Target, the transcriptional regulator MraZ from Alphaproteobacteria: MHNMGIFISTYINKLDDKNRLSVPAPFRSIIEAEGSMTIYGYCSFINNAIEVCTEKRMRELQGYIEDLDIFSLERDALETAILGGAELLNIDSKGRIVLPERLIKFGNIKNEAAFVGKGKTFEIWSIEEFPEHSKKSRDYAISKKITLKQKRGGE

Starting design, a 68-residue minibinder with three helices: MENMTKEEKYKMGLNIFRGTLAIMRKRGKTKEEQREFAKLFEENLQLYIEFDSSPLSFFGFLISKSFD

The predicted pose of the binder on its target:
Amino acid sequence: MHNMGIFISTYINKLDDKNRLSVPAPFRSIIEAEGSMTIYGYCSFINNAIEVCTEKRMRELQGYIEDLDIFSLERDALETAILGGAELLNIDSKGRIVLPERLIKFGNIKNEAAFVGKGKTFEIWSIEEFPEHSKKSRDYAISKKITLKQKRGGE
Amino acid sequence: MENMTKEEKYKMGLNIFRGTLAIMRKRGKTKEEQREFAKLFEENLQLYIEFDSSPLSFFGFLISKSFD
């Protein structure tokens, strides 16, 4: 119950010869429960993966942006990035999406992809690259913890 | 739009950077958290400038690192 609306775990599905991927049933259930089957794909520079947001998440991000001055260049840039770069990923009646070639090439997705829960969003990764990128993220988090500990101790 | 110059990408990146920090401050993020974000952003800004990608790819950083 507490994980309703939270994307967790990793699922591996095949990319077919028409560039379709099944969205894992647990992820589809979360998307359906939010009241919209609309999802959006983005290229993640950090991970070389596809970041996927629901319509609810898009509205949340816009809410954060509304904290900025409506006339500011900063707000305009954030709105342009969020809305202008979104690729709609229609989930069909069989629970599949068609990945645009641009996203496939960016993510280096070949025959299989990993759907990786990230809480409010999920990501789609090349199966070959996911273990390496997970290790890099963990190593960075450990380094950040050490840095914060040293600062507190060196007060 | 696909033909943004490196300078145009840099200007958009700076606006995204300043906007994100402004949101972080309004949401009560500490100065240490802001410095950590600034370091990550700076490291990734160069990748954004050098890649032939849309500005939204850079925003994937913001989404995946959400203020939550």
């Amino acid at each position: 119950m507490h994980n309703m609306g939270i994307f967790i775990s990793t699922y591996i599905n095949k990319l077919d010869d028409k560039n379709r991927l099944s969205v894992p049933a647990p992820f589809r259930s979360i998307i359906e429960a939010e009241g919209s089957m609309t999802i959006y794909g983005y290229c993640s520079f950090i991970n070389n993966a596809i970041e996927v947001c629901t319509e609810k998440r898009m509205r949340e991000l816009q809410g954060y942006i509304e904290d900025l001055d409506i006339f500011s260049l900063e707000r305009d840039a954030l709105e342009t990035a969020i809305l202008g770069g979104a690729e709609l990923l229609n989930i069909d009646s069989k629970g599949r999406i068609v990945l645009p070639e641009r996203l496939i090439k960016f993510g280096n997705i070949k025959n299989e992809a990993a759907f990786v829960g990230k809480g409010k969003t999920f990501e789609i990764w090349s199966i070959e690259e996911f273990p390496e990128h997970s290790k890099k993220s963990r190593d960075y988090a450990i380094s950040k913890k050490i840095t914060l500990k040293q600062k507190r101790g060196g007060e | 739009m696909e033909n943004m110059t490196k300078e145009e990408k840099y200007k958009m990146g700076l606006n995204i950077f300043r906007g994100t920090l402004a949101i972080m401050r309004k949401r009560g993020k500490t100065k240490e958290e802001q410095r950590e974000f600034a370091k990550l952003f700076e490291e990734n800004l160069q990748l954004y400038i050098e890649f032939d990608s849309s500005p939204l790819s850079f925003f994937g950083f913001l989404i995946s690192k959400s203020f939550d």

The site on MraZ had a largely hydrophobic surface, including Tyr64, Ile65, Leu68, Leu78 and Ala81, and a loop carrying Phe45 and Ile46. In the starting model, the binder's first helix lay along that surface, its second and third helices met the loop, and its C-terminus reached target Arg57 and Lys120. All structures and outcomes here were computed, and none was confirmed by experiment.

The first design combined E7K, G60Q and D68E, and its predicted affinity was far lower than that of the start. Binder Glu7 in helix 1 and Gly60 in helix 3 had made no regular target contact, while the terminal Asp68 had formed salt bridges with target Arg57 and Lys120. The variant could not be placed reliably. Glutamine may have needed room that glycine did not, but its effect was not isolated.

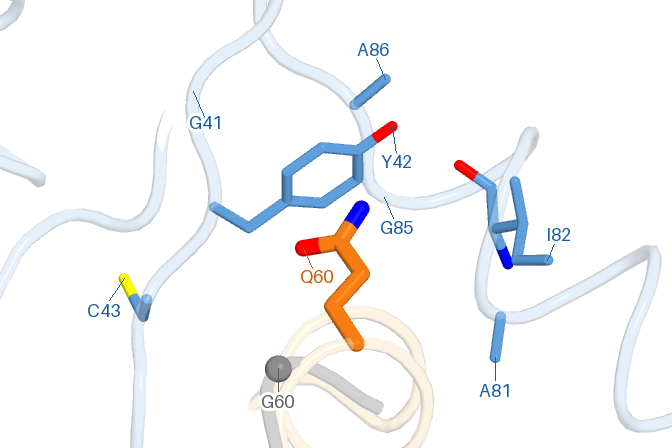
G60Q on the earlier pose near target Tyr42, Cys43 and Ile82, with the old residue gray, the new one orange and the target's residues blue. Dashes in these pictures mark polar contacts in a single prediction; the text counts only contacts that most of the models share.

With R18Y, I23W and E36W, the modelled interface deteriorated sharply from the start. In helix 1, binder Arg18 had rested against target Glu74, and Ile23 against target Tyr64, Ile65 and Leu68; Glu36 in helix 2 had no consistent partner. No dependable binding mode emerged, possibly because the large aromatic rings crowded the first helix away from the target.

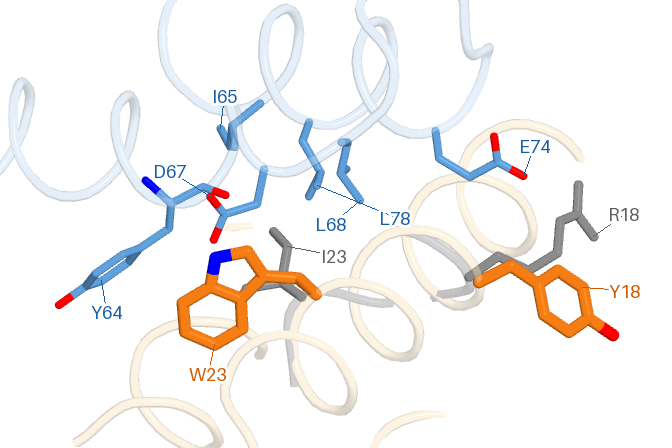
I23W and R18Y on the earlier pose, with target Tyr64, Ile65, Leu68 and Glu74.

S53W, I63V and S64H together left computed binding about level with the start. Binder Ser53, in a loop, had touched target Phe45. Tryptophan kept that contact, reached target Phe106 and hydrogen-bonded to the backbone of target Ser44. In helix 3, Val63 gained contact with target Leu61 and Tyr64, while position 64 stayed unengaged. The binder also shifted, trading contacts along helix 1, which may have offset the gains. These replacements were not kept.

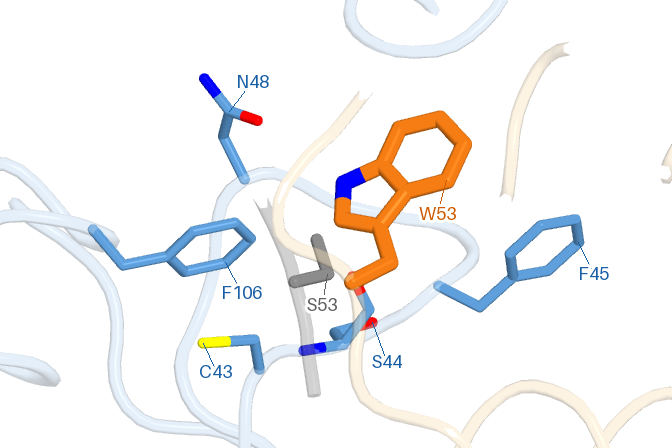
S53W on the new pose, with target Ser44, Phe45 and Phe106.

R18A alone was predicted to be very harmful to the starting design. It removed the long, positive side chain that had lain against target Glu74, and the binder's placement became uncertain. Arginine may have offered charge complementarity as well as packing, although no salt bridge had been modelled there.

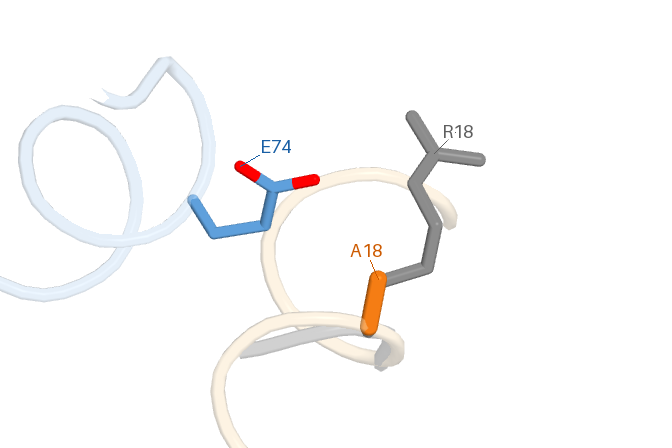
R18A on the earlier pose, beside target Glu74.

A design carrying I23Y, L62V and F67H greatly underperformed the start in silico. Binder Ile23 and, from helix 3, Phe67 had both leaned on target Tyr64, whereas binder Leu62 had no lasting contact. More polar rings may have suited this hydrophobic patch poorly, but the model gave no trustworthy complex in which to check.

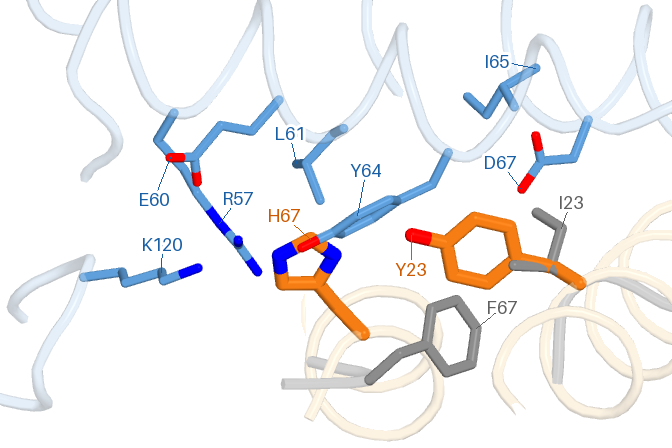
I23Y and F67H on the earlier pose, with target Leu61, Tyr64 and Ile65.

Computed binding went far down from the start with I16F. Binder Ile16, in helix 1, had fitted against target Ala77 and Leu78, and the variant found no convincing position. Since phenylalanine is also hydrophobic, the likelier problem was shape: its large, rigid ring may not have fitted between the helices.

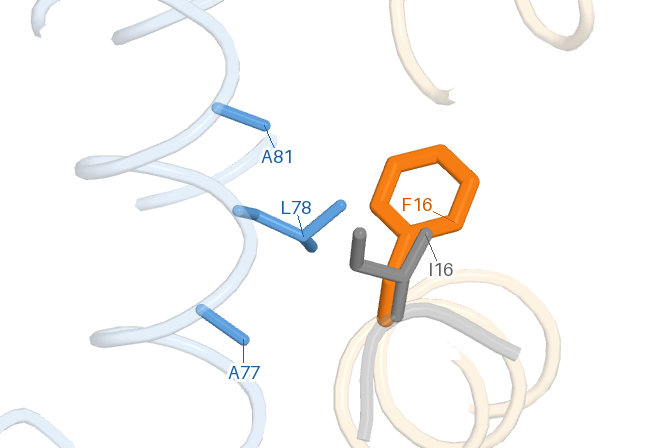
I16F on the earlier pose, facing target Ala77, Leu78 and Ala81.

M12H, R18D and E36M gave a much lower predicted affinity than the start. Binder Met12 in helix 1 had touched target Thr80, and binder Arg18 had met target Glu74, while position 36 had no regular partner. The new arrangement was uncertain. Aspartate near Glu74 could have caused repulsion, though simply losing the arginine had already been costly in R18A.

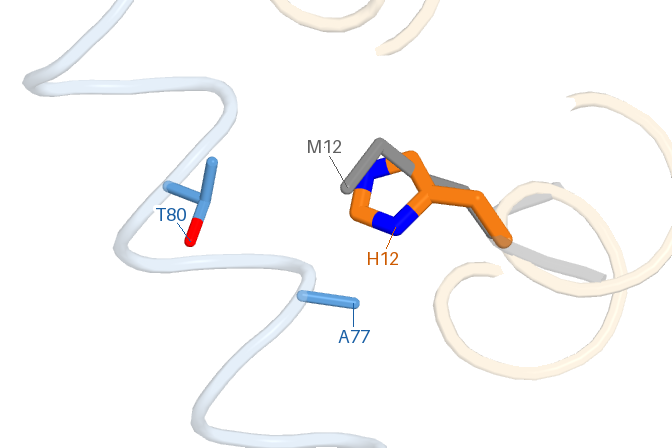
M12H on the earlier pose, near target Ala77 and Thr80.

The single replacement Y48F made the modelled interface deteriorate severely relative to the start. Binder Tyr48, in helix 2, had packed against target Phe45. Phenylalanine kept the ring and lacked only the hydroxyl, yet the binder could no longer be positioned with confidence. The contacts did not explain this, as that hydroxyl had no modelled hydrogen bond to the target.

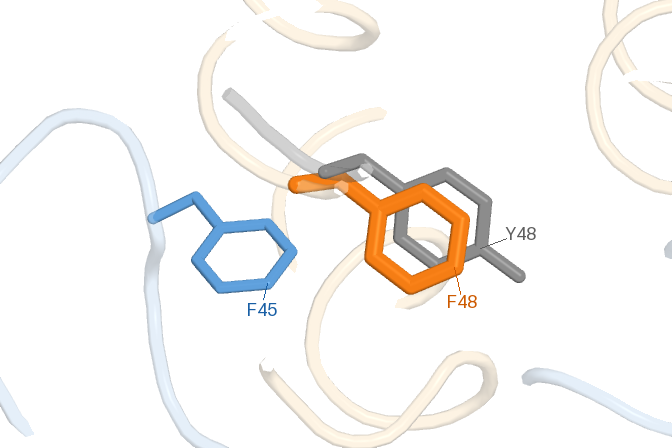
Y48F on the earlier pose, next to target Phe45.

The combination of S53L, S57V and F61Y was predicted to be strongly harmful to the starting design. Binder Ser53, Ser57 and Phe61, running from a loop into helix 3, had contacted target Phe45, Cys43 and Ile46, respectively. Each replacement added bulk along this stretch, and no reliable complex resulted. Crowding was plausible, although position 53 had accepted tryptophan in another combination.

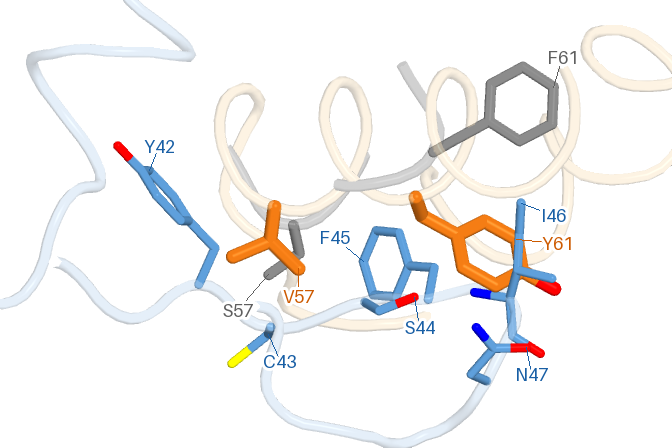
F61Y and S57V on the earlier pose, along target Cys43, Phe45 and Ile46.

With T20R, L40Y and F51D, computed binding fell far below that of the start. Binder Thr20 in helix 1 had only grazed target Leu78, and neither Leu40 in helix 2 nor Phe51 in the following loop had engaged the target consistently. The variant had no well-defined placement. A long, charged side chain beside a hydrophobic surface, or a disturbance of the binder's own fold, could have been responsible.

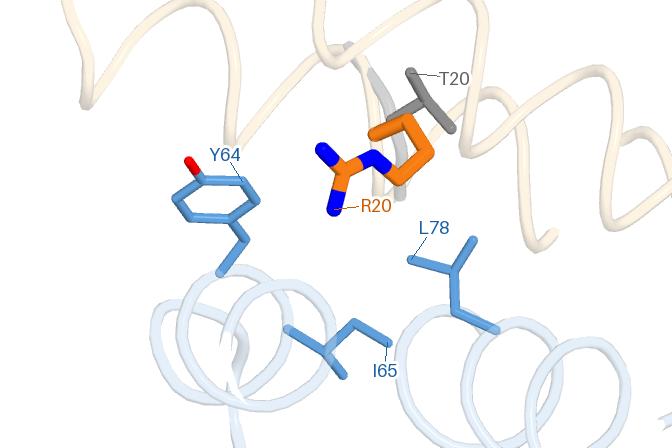
T20R on the earlier pose, with target Tyr64, Ile65 and Leu78.

A design carrying I23V, R27Y and D68R greatly outperformed the start in silico. The smaller binder Val23 kept the contacts with target Tyr64, Ile65 and Leu68. Further along helix 1, Tyr27 lay against target Tyr64 as arginine had, perhaps fitting better ring against ring. Binder Arg68 lost the aspartate's salt bridges and found no new partner. The binder shifted, moving its Asn15 to target Ala77, its Ile16 to target Ala81 and its Asn44 to target Phe45. This comparison could not apportion the gain, and all three replacements were carried forward as the best design so far.

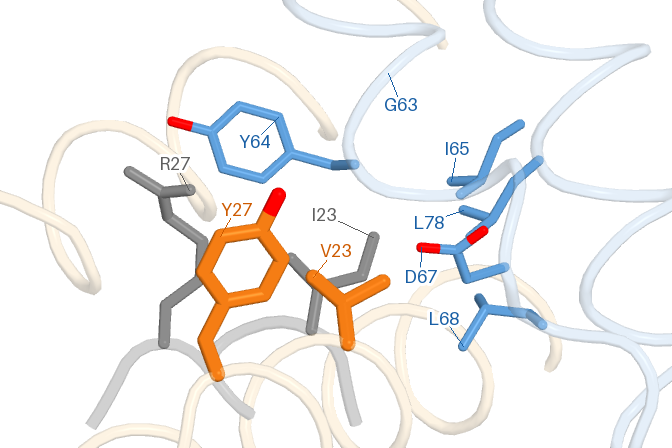
I23V and R27Y, with target Tyr64, Ile65 and Leu68.

Adding G19R to that design made predicted affinity much lower. Binder Gly19, in helix 1, had just brushed target Leu68, Glu74 and Leu78, and with arginine the model could not settle on a binding mode. The absence of a side chain probably allowed the helix to approach the target closely here.

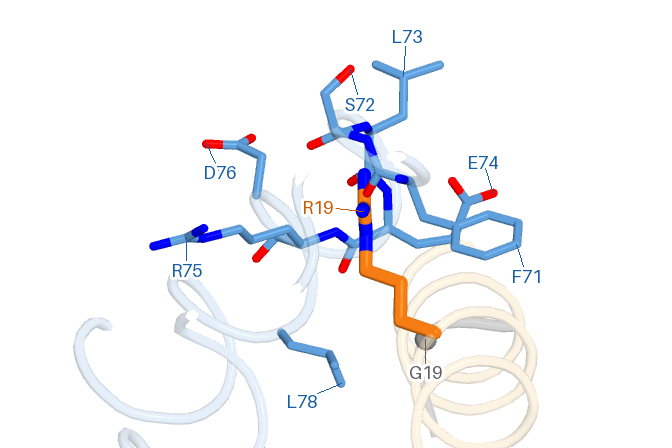
G19R on the earlier pose, near target Phe71, Glu74 and Leu78.

F61I lowered computed binding relative to the best design so far. In helix 3, isoleucine touched target Phe45 and Ile46 just as phenylalanine had, and binder Ala22 and Phe59 even gained contacts with target Leu68 and Ile65, respectively. The contacts therefore did not account for the decline, though an aromatic ring may have covered the target loop better than a short, branched chain.

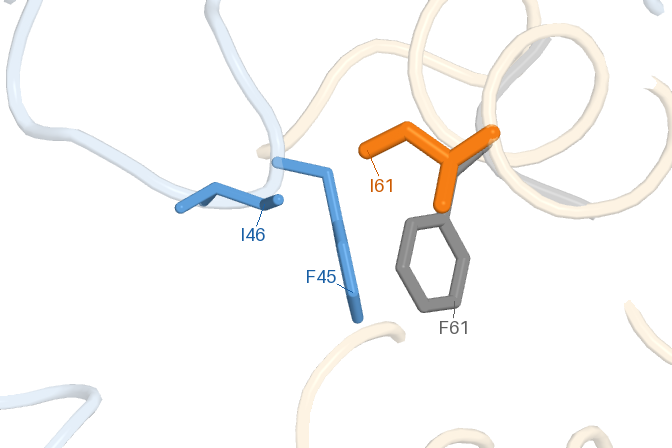
F61I on the new pose, against target Phe45 and Ile46.

R18K, P55S and F61R together underperformed the best design so far in silico by a wide margin. Binder Arg18 had been only lightly in touch with target Glu74. In helix 3, Pro55 had sat on target Ala81, and Phe61 on target Phe45 and Ile46. No credible complex was predicted, perhaps because polar and charged side chains now faced nonpolar partners.

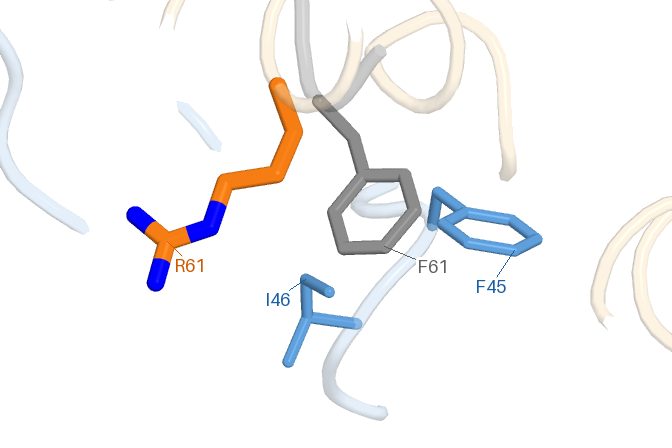
F61R on the earlier pose, beside target Phe45 and Ile46.

When A22G, V23L and F58Q were made in the best design so far, the modelled interface deteriorated greatly. Binder Ala22 had skimmed target Leu68, binder Val23 had occupied the patch around target Ile65, and Phe58 in helix 3 had rested on target Phe45. The variant's placement was unreliable. Glycine may have loosened helix 1, leucine may have fitted poorly, or glutamine may have given up useful aromatic packing.

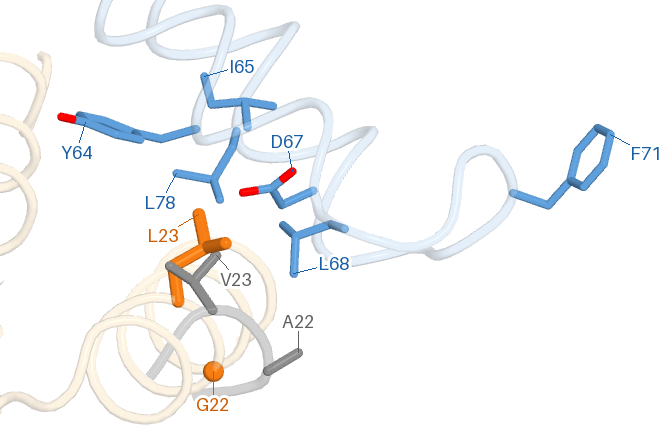
V23L and A22G, with target Tyr64, Ile65 and Leu68.

R68E raised predicted affinity above that of the best design so far. Where the binder's terminal arginine had lacked a stable partner, glutamate formed salt bridges with target Arg57 and Lys120, and both packed against and hydrogen-bonded to target Tyr64. Matching the basic residues apparently outweighed the nearby negative charge of target Glu60. Glu68 was carried forward, and its effect here suggested that D68E had not been the main problem in the first design.

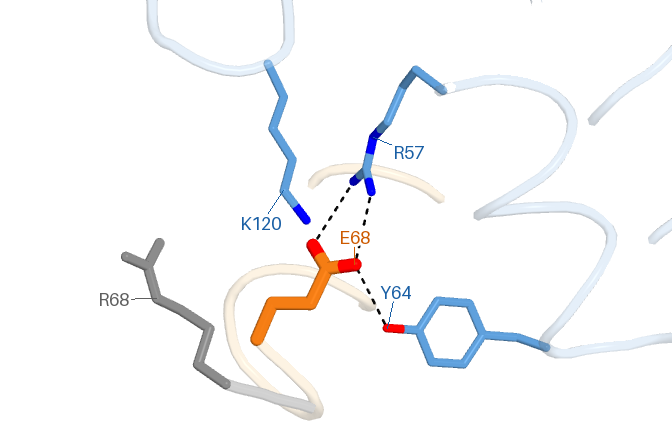
R68E on the new pose, with target Arg57, Tyr64 and Lys120.

Y27R, which restored the starting residue, was predicted to be very harmful to the design carrying Glu68. Binder Arg27 still touched target Tyr64 and added a hydrogen bond to the backbone of target Gly63 and a salt bridge with target Asp67, while the binder shifted. These polar contacts seemingly did not make up for tyrosine's aromatic packing. The reversal isolated position 27 and supported a role for R27Y in the earlier gain.

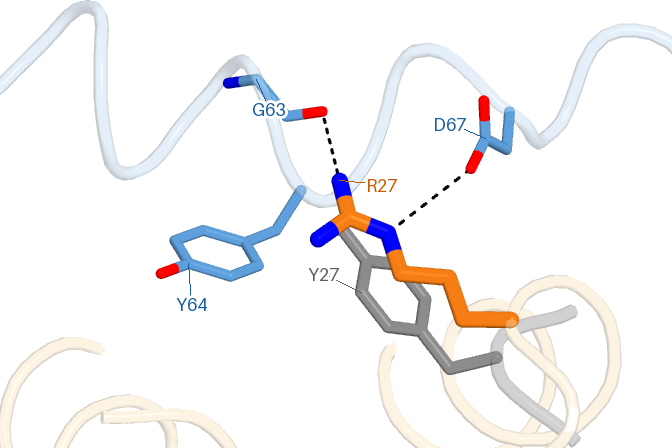
Y27R, with target Gly63, Tyr64 and Asp67.

The best design overall carried I23V, R27Y and D68E relative to the start, with a far higher predicted affinity and a confidently modelled interface: MENMTKEEKYKMGLNIFRGTLAVMRKYGKTKEEQREFAKLFEENLQLYIEFDSSPLSFFGFLISKSFE

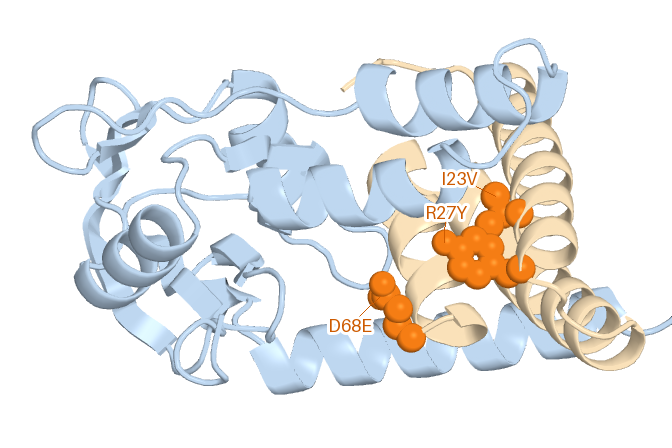
The whole final complex, with the target pale blue, the binder pale orange and the side chains that differ from the start as orange spheres.

The predictions favored a binder that surrounded target Tyr64, with tyrosine at binder position 27 and a compact hydrophobic residue at 23, alongside binder Ile63 and Phe67. At position 68 they preferred glutamate to arginine, opposite target Arg57 and Lys120. They also favored aromatic cover for the target's Phe45 and Ile46 loop: single replacements supported binder Tyr48 and Phe61, and binder Phe58 packed there too. In the final model, binder Ser54 and Ser57 added hydrogen bonds in this region, while binder Leu56 and Phe59 met target Ile82.

Along helix 1, the predictions favored keeping Ile16, Arg18 and Gly19, and disfavored phenylalanine, alanine and arginine at those respective positions. Tryptophan, tyrosine and leucine at 23, and polar replacements at 58, 61 and 67, also looked best avoided, although each was tried only in combination. Close hydrophobic fit and a matched terminal charge appeared to matter more to computed binding than simply adding contacts.